Researcher: The target is the DUF3599 domain-containing protein from Flavonifractor, possibly one domain of it.
Target sequence, numbered from its first residue: MNRTLLGTMLRRYGQSVTVTDCDGGQTDTRAFVQPILERGETDLQVHPTPLGTRRGDRYLYLGAAEVPLRAGDRVEGLGLTFRVQTAQPIPVGDAISHWWAILRVKGETEP
Starting binder, a nanobody, also numbered straight along its chain: QVQLQESGGGSVQAGGSLRLSCVASGSISSIVITDWYRQAPGKQRELVAGISNNGNIIYGDFVKGRFTISRDNAKNTVYLQMDSLKPEDTAVYYCAALVPITPIQVDDYWGHGTQVTVSS

This is the structural model for those sequences.
Amino acid sequence: MNRTLLGTMLRRYGQSVTVTDCDGGQTDTRAFVQPILERGETDLQVHPTPLGTRRGDRYLYLGAAEVPLRAGDRVEGLGLTFRVQTAQPIPVGDAISHWWAILRVKGETEP
Amino acid sequence: QVQLQESGGGSVQAGGSLRLSCVASGSISSIVITDWYRQAPGKQRELVAGISNNGNIIYGDFVKGRFTISRDNAKNTVYLQMDSLKPEDTAVYYCAALVPITPIQVDDYWGHGTQVTVSS
Repeated sequence: MNRTLLGTMLRRYGQSVTVTDCDGGQTDTRAFVQPILERGETDLQVHPTPLGTRRGDRYLYLGAAEVPLRAGDRVEGLGLTFRVQTAQPIPVGDAISHWWAILRVKGETEP
Repeated sequence: QVQLQESGGGSVQAGGSLRLSCVASGSISSIVITDWYRQAPGKQRELVAGISNNGNIIYGDFVKGRFTISRDNAKNTVYLQMDSLKPEDTAVYYCAALVPITPIQVDDYWGHGTQVTVSS
């Protein structure tokens, strides 16, 4: 585990996920994964959908520097399967601190 | 703040085409993803297509090559070209933009929607 503050927080507070790259390689890791809540933008709030806001289709991913992500990778965790829509490394100084990504819910993990 | 304005909706016969536009204004340099969603009456909102600031594109499964998302950075506009339209594509189409606020928080902004009606 990375000894940085983020690595400690991922170890203590992150979720277990499996990342599958485009070649089918799987990596079990810890990541902070949380839903992106629909912002209460005034214009959106005055035009609600009949089903309300579905706040589980987009997720923020913060993960270990040693586990790179690319668009198109799969992430499984939280009982869900995700597709990486975009990912980027976040540098601090001359090293990568963590990976930042936006995930899309592809479906529920099979029961 | 980001504001999004959709245009290009309308009525068309099955098999026809429409091009939707989403023009972004305001604090647009922070947008990382722009999406098209749609919602038909009585159905859940579903992703149609999305494009990231570095050009990565995704499509909803139902698109099956019929729609194409693209971006013109000079005009701050994201397009959805919809070809081979079917009556089941009838819906309100919404543009949404995703903006990072802090290292751990992302907000999204939504347009008002544009109606697409495909008659059989």
Structures and binding outcomes alike are computed here; no measured affinities support them.

Researcher: The first round makes two substitutions together. In CDR1, Val32→Glu changes a residue resting on the target's Trp100. In CDR2, Ile58→Val trims one that touches the target's Gln85 and Arg104. How is predicted binding affected?

Modeller: Positively, so both substitutions are carried forward. In the model, Glu32 still lies against the target's Trp100, while Val58 keeps Gln85 but loses Arg104. The contacts don't explain the gain, and because the two changes came together, neither can be credited alone.

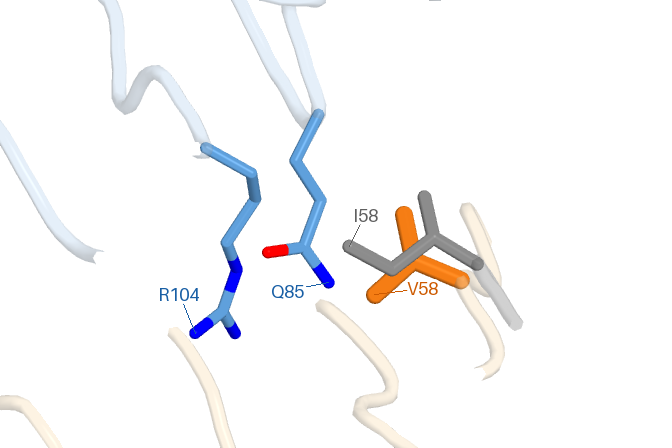
Ile58→Val beside the target's Gln85 and Arg104, with the old side chain in gray, the new one in orange and the target's residues in blue. Dashes in these pictures mark polar contacts in a single prediction; the text counts only contacts that most of the models share.

Researcher: Next is Gly50→Leu in CDR2. The glycine only grazes the target's Gln85 and Arg104. If you can, please tell me: does the binder become less sticky toward the target?

Modeller: Yes, much less sticky, according to the prediction, so the best design so far keeps Gly50. The model gives no reliable placement for Leu50, so its contacts can't be read. Glycine has no side chain, and a likely reason is that this spot has little room for one.

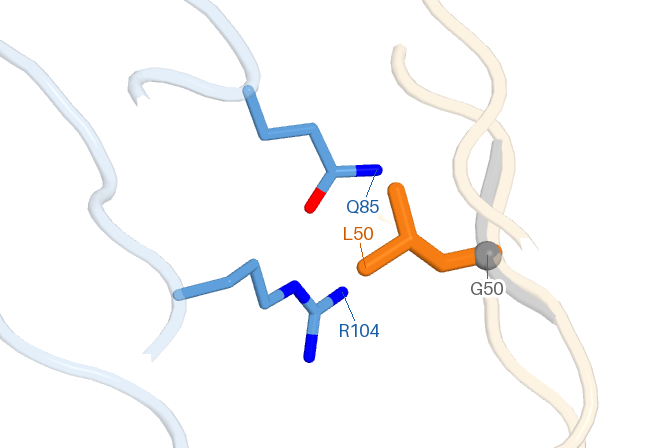
Gly50→Leu, laid onto the earlier design's pose, with the target's Gln85 and Arg104.

Researcher: Then the same glycine, with its same faint contacts to Gln85 and Arg104, but Gly50→Pro. Weaker or stronger?

Modeller: Weaker, again by a wide predicted margin, and the substitution is dropped. This pose is not dependable either. Proline is more compact than leucine but still bulkier than glycine, which fits the idea that added bulk is the problem here.

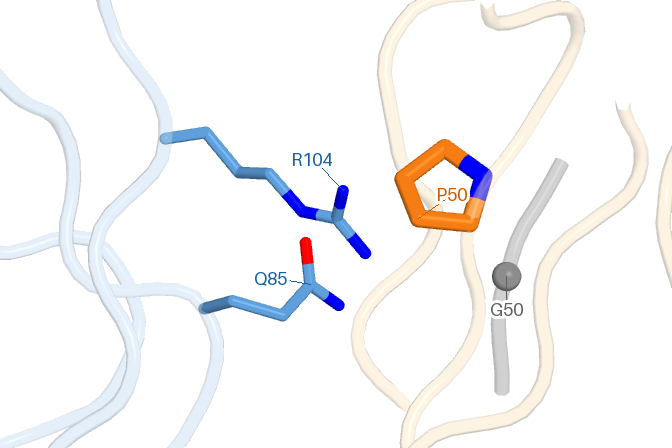
Gly50→Pro, with the target's Gln85 and Arg104.

Researcher: Moving to CDR3, Leu98 sits against the target's Ile36 and Arg58. Claim: the Leu98→Glu variant is a better binder than the best design so far, since a negative charge could pair with that arginine. Agree or disagree?

Modeller: Disagree; it is predicted to bind far worse, and Leu98 stays. With no trustworthy pose, we can't tell whether Glu98 ever meets Arg58. The probable cost is placing a charge where a nonpolar side chain had been touching Ile36.

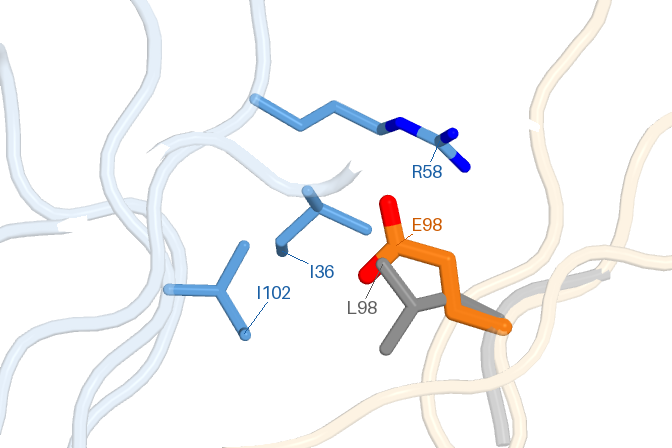
Leu98→Glu, laid onto the earlier design's pose, with the target's Ile36, Arg58 and Ile102.

Researcher: Back to CDR1. Ile33 touches the target's Gln85, Thr86 and Ile102, and Ile33→Val would shorten it slightly. Is that an upgrade?

Modeller: Yes, a predicted upgrade, and Val33 joins the best design so far. Its contacts look lighter, though: it merely brushes Gln85, Thr86, Ile102 and Arg104. Contact alone doesn't account for the gain; perhaps the smaller side chain relieves some crowding.

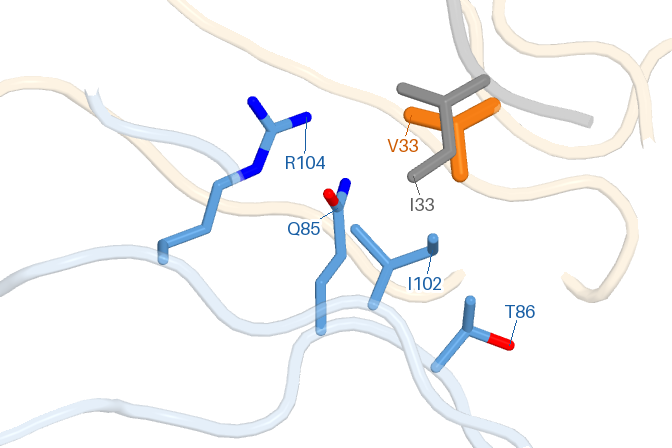
Ile33→Val, with the target's Gln85, Thr86, Ile102 and Arg104.

Researcher: Val58 in CDR2 now touches only the target's Gln85. Does Val58→Ile, which restores the starting residue, impair binding of this binder to the target?

Modeller: Yes, binding is predicted to be impaired, so valine is retained. Yet Ile58 touches more of the target: Arg83, Gln85 and Arg104. More contact isn't automatically better, and the extra bulk may fit poorly. This round tests position 58 by itself, and it favors valine.

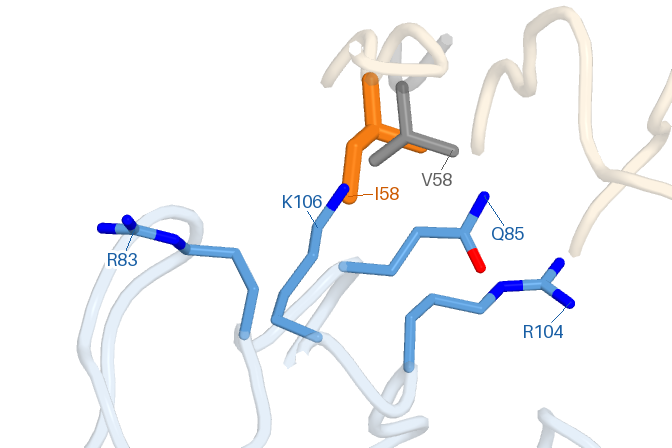
Val58→Ile, with the target's Arg83, Gln85, Arg104 and Lys106.

Researcher: Also in CDR2, Asn56 rests on the target's Ala71. How is predicted binding affected by Asn56→Phe?

Modeller: Positively, and Phe56 is carried forward. It covers Ala71, Gly72 and Gln85, and its backbone hydrogen-bonds to Gln85. Nearby, the binder's Ser52 side chain gains a hydrogen bond to the backbone of Gln85, while Glu32 exchanges a hydrogen bond to Gln88 for one to Thr86. The likely benefit is the broader surface of a large aromatic ring.

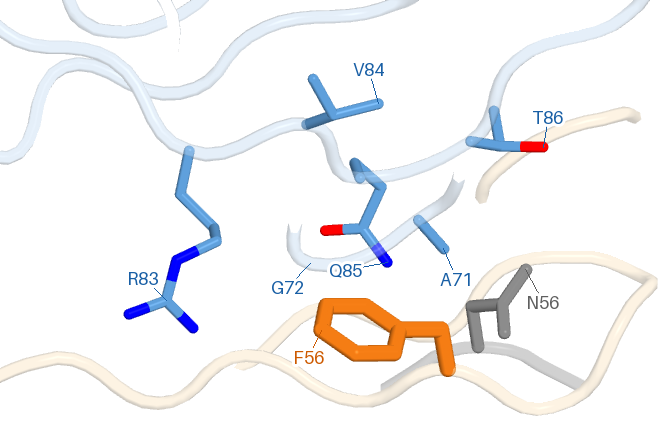
Asn56→Phe, with the target's Ala71, Gly72, Arg83, Val84, Gln85 and Thr86.

Researcher: In CDR3, Pro103 lies on the target's Ile90, and its backbone hydrogen-bonds to His98. With Pro103→Thr, does the binder become less sticky toward the target?

Modeller: Yes, far less sticky by prediction, so Pro103 remains. Thr103 lies on His98 instead, and its backbone hydrogen bond moves to Trp100. The binder's Gln44 loses its hydrogen bond to His47, and Val106 loses Trp100, though Val58 picks up Arg104. Swapping a nonpolar side chain for a polar one probably costs the contact with Ile90.

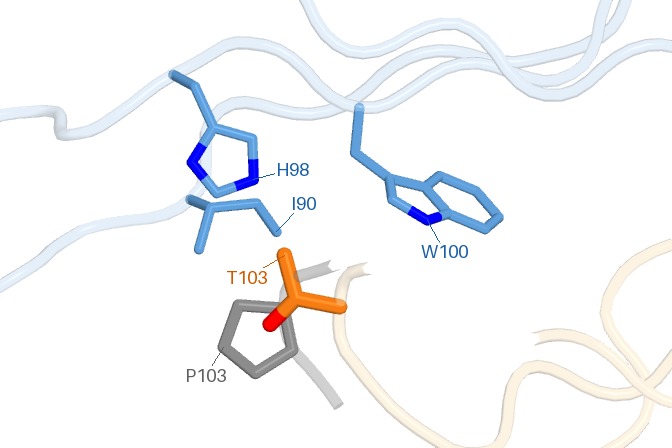
Pro103→Thr, with the target's Ile90, His98 and Trp100.

Researcher: Now another pair. In CDR2, Ser52→Thr alters a residue that touches the target's Gln85 and Thr86 and hydrogen-bonds to the backbone of Gln85. In CDR3, Tyr109→Gln removes an aromatic ring lying on Arg39. Weaker or stronger?

Modeller: Weaker, by a large predicted margin, and neither substitution is kept. The new contacts can't be read with any confidence. Gln109 lacks the ring that covered Arg39, which may matter, but the round can't separate that from the change at 52.

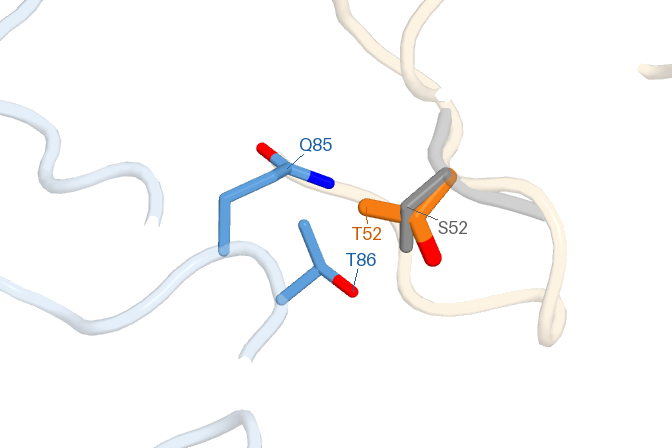
Ser52→Thr, laid onto the earlier design's pose, with the target's Gln85 and Thr86.

Researcher: Val33 in CDR1 is now modelled against the target's Gln85. Claim: the Val33→Tyr variant is a better binder than the best design so far. Agree or disagree?

Modeller: Disagree; the prediction is much worse binding, and Val33 stays. The model doesn't settle on a believable position for Tyr33. Tyrosine is far larger than valine, so lack of space is a reasonable inference.

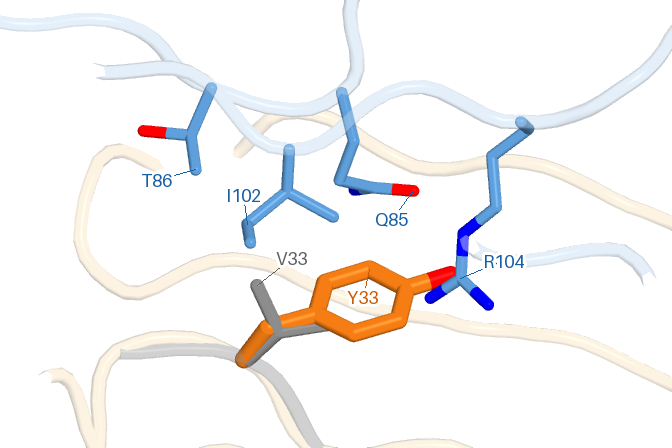
Val33→Tyr, laid onto the earlier design's pose, with the target's Gln85, Thr86, Ile102 and Arg104.

Researcher: What about Val33→Ile, at that same contact with Gln85, combined with Tyr109→Arg, where the tyrosine lies on the target's Arg39? Is the pair an upgrade?

Modeller: No, a steep downgrade in the prediction, and both are rejected. The pose is too uncertain to interpret. Arg109 would bring a positive charge toward the target's own Arg39, a plausible source of repulsion. Still, isoleucine was already disfavored at 33, and the pairing leaves the blame unassigned.

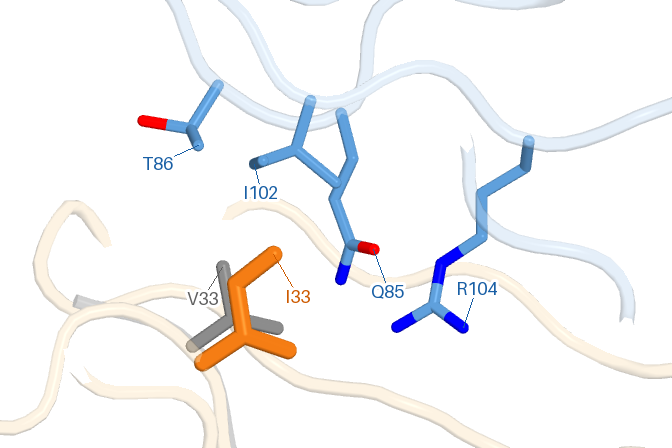
Val33→Ile, with the target's Gln85, Thr86, Ile102 and Arg104.

Researcher: Phe56 in CDR2 covers the target's Ala71, Gly72 and Gln85, with a backbone hydrogen bond to Gln85. Does Phe56→Leu impair binding of this binder to the target?

Modeller: Yes, binding is predicted to be badly impaired, so phenylalanine stays. No contacts can be assigned securely to Leu56. Leucine is nonpolar too, but smaller and without a ring, which suggests that greasiness alone isn't enough here.

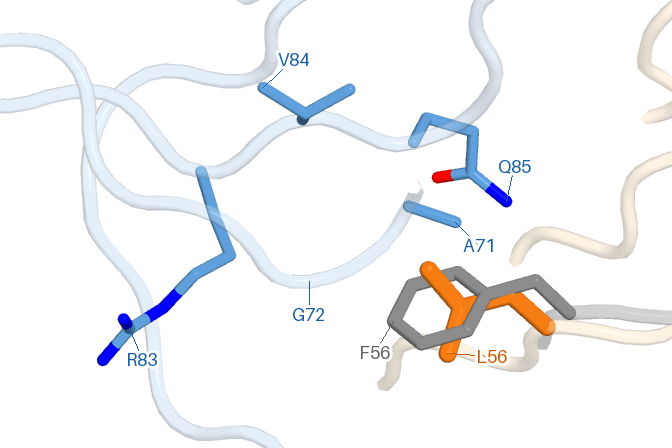
Phe56→Leu, with the target's Ala71, Gly72, Arg83, Val84 and Gln85.

Researcher: Glu32 in CDR1 touches the target's Thr86 and Trp100 and hydrogen-bonds to Thr86. How is predicted binding affected by Glu32→Arg, which reverses the charge?

Modeller: Positively, and Arg32 enters the best design so far. It stays against Trp100 and hydrogen-bonds to Gln88 rather than Thr86. The binder's Asn53 now hydrogen-bonds to Thr86, and Val33 reaches Ile102. On the debit side, Phe56 loses its backbone hydrogen bond to Gln85, and Asp108 loses contact with Glu38. Arginine's length may help it serve both Trp100 and Gln88.

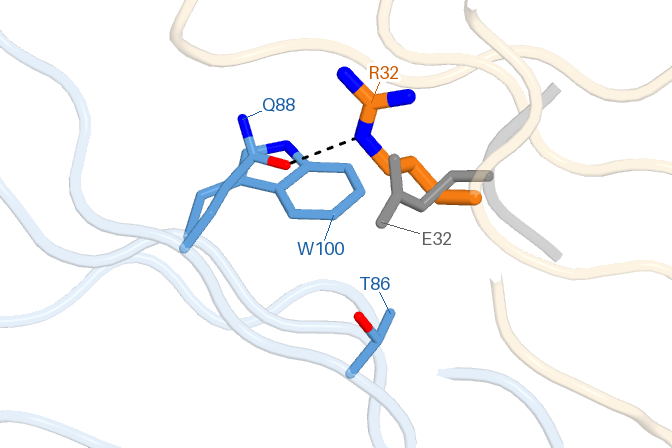
Glu32→Arg, with the target's Thr86, Gln88 and Trp100.

Researcher: Pro100 in CDR3 also rests on the target's Trp100. With Pro100→Lys, does the binder become less sticky toward the target?

Modeller: Yes, markedly less sticky by prediction, and Pro100 is kept. Where Lys100 would sit is unclear. The likely loss is a compact nonpolar contact with Trp100, replaced by a long charged chain. Arg32 touches the same tryptophan, so a positive charge isn't excluded everywhere around it, only disfavored at this position.

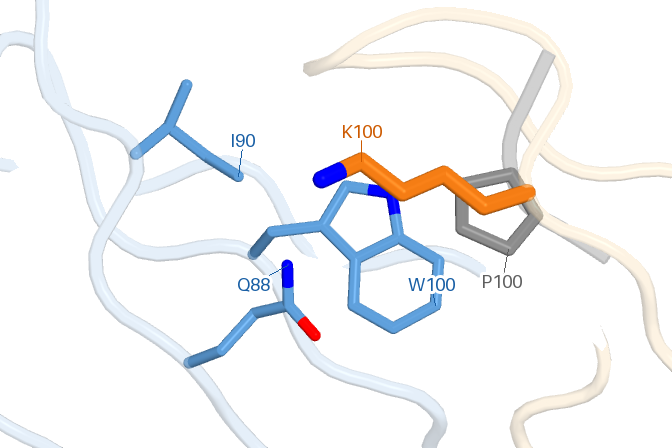
Pro100→Lys, laid onto the earlier design's pose, with the target's Gln88, Ile90 and Trp100.

Researcher: Ser52 in CDR2 touches the target's Gln85 and Thr86. Weaker or stronger: the binder with Ser52→Asp?

Modeller: Neither; the two are predicted to bind about equally, so serine stays. Asp52 hydrogen-bonds to Thr86 but gives up Gln85. The binder's Arg32 also gains a hydrogen bond to Thr86, while Asn53 loses its own. Those exchanges plausibly cancel out.

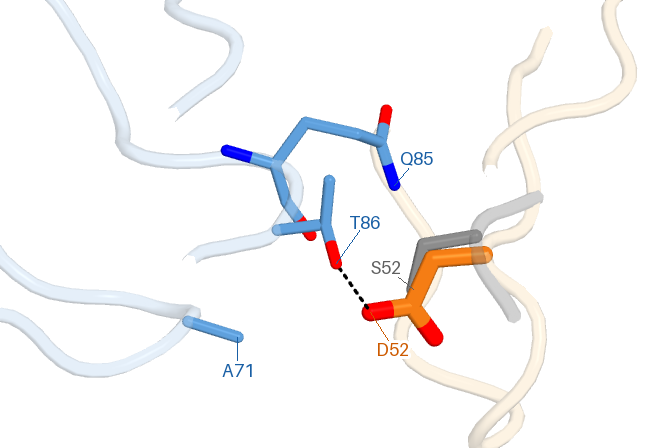
Ser52→Asp, with the target's Ala71, Gln85 and Thr86.

Researcher: Gln105 in CDR3 makes only slight contact with the target's Leu60 and Trp100. Claim: the Gln105→Asp variant is a better binder than the best design so far. Agree or disagree?

Modeller: Disagree; it is predicted to bind far worse, and Gln105 remains. The pose can't be relied on. A negative charge near nonpolar Leu60 is probably unwelcome, but contacts this slight don't explain so large a drop.

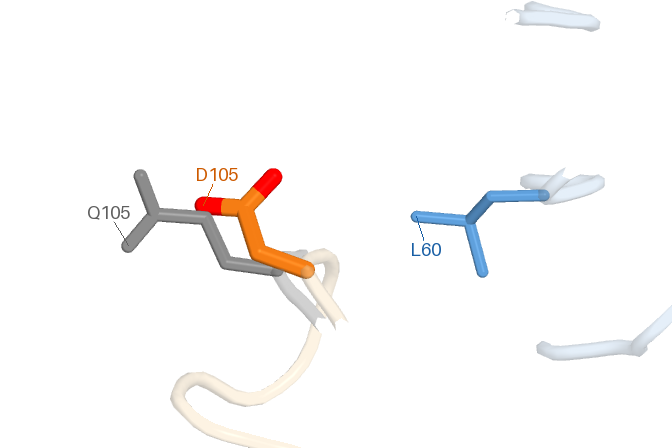
Gln105→Asp, laid onto the earlier design's pose, with the target's Leu60.

Researcher: Val33 in CDR1 now touches both Gln85 and Ile102 of the target. Is Val33→Glu an upgrade?

Modeller: No, a severe downgrade by prediction, and valine is retained. Glu33 has no clear modelled position. The likely fault is a charged side chain taking the place of a nonpolar one beside Ile102.

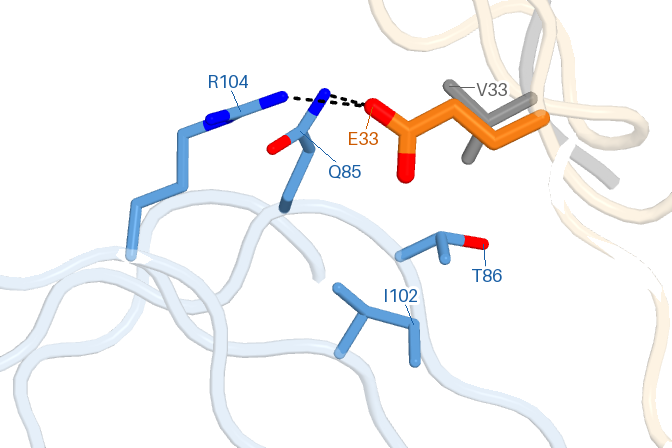
Val33→Glu, with the target's Gln85, Thr86, Ile102 and Arg104.

Researcher: Which design is the overall best, then?

Modeller: The one carrying Arg32, Val33, Phe56 and Val58. It is predicted to bind far better than the starting binder, though its modelled interface earns only moderate confidence.
Final binder: QVQLQESGGGSVQAGGSLRLSCVASGSISSIRVTDWYRQAPGKQRELVAGISNNGFIVYGDFVKGRFTISRDNAKNTVYLQMDSLKPEDTAVYYCAALVPITPIQVDDYWGHGTQVTVSS

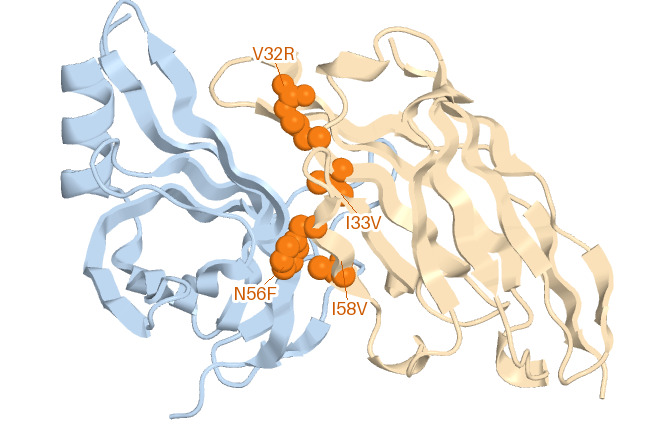
The whole final complex, with the target in pale blue, the binder in pale orange and the side chains that differ from the start as orange spheres.

Researcher: What does this target want from a binder?

Modeller: The predictions favor a snug, mostly nonpolar center. Position 33 wants a small nonpolar side chain: valine beat isoleucine, and tyrosine and glutamate both failed. Position 58 also prefers valine to isoleucine. Position 50 should stay glycine, since both larger residues did badly.

Around that center, a large aromatic is favored at 56, over Ala71, Gly72 and Gln85 of the target; neither asparagine nor leucine matched it. Arginine is the best choice seen at 32, beside Trp100 and Gln88. In CDR3, keep Leu98 against Ile36 and Arg58, Pro100 on Trp100, and Pro103 near His98. Gln105 is also worth keeping, though its faint contacts don't show why.

Position 52 is more forgiving, at least of aspartate. Threonine there was tried only alongside a change at 109, so its own effect is unknown. Tyr109 is best left alone as a precaution: both replacements came in losing pairs, and neither was tested singly.

The final model also shows charge pairs: the binder's Asp35 with Arg104, Arg45 with Glu38 and Glu41, and Asp108 with Arg58. None was altered, so their importance is inferred, but keeping them is sensible. Above all, avoid bulk at 50, charge at 33 or 98, lysine at 100 and aspartate at 105, and don't assume that more contacts mean stronger predicted binding.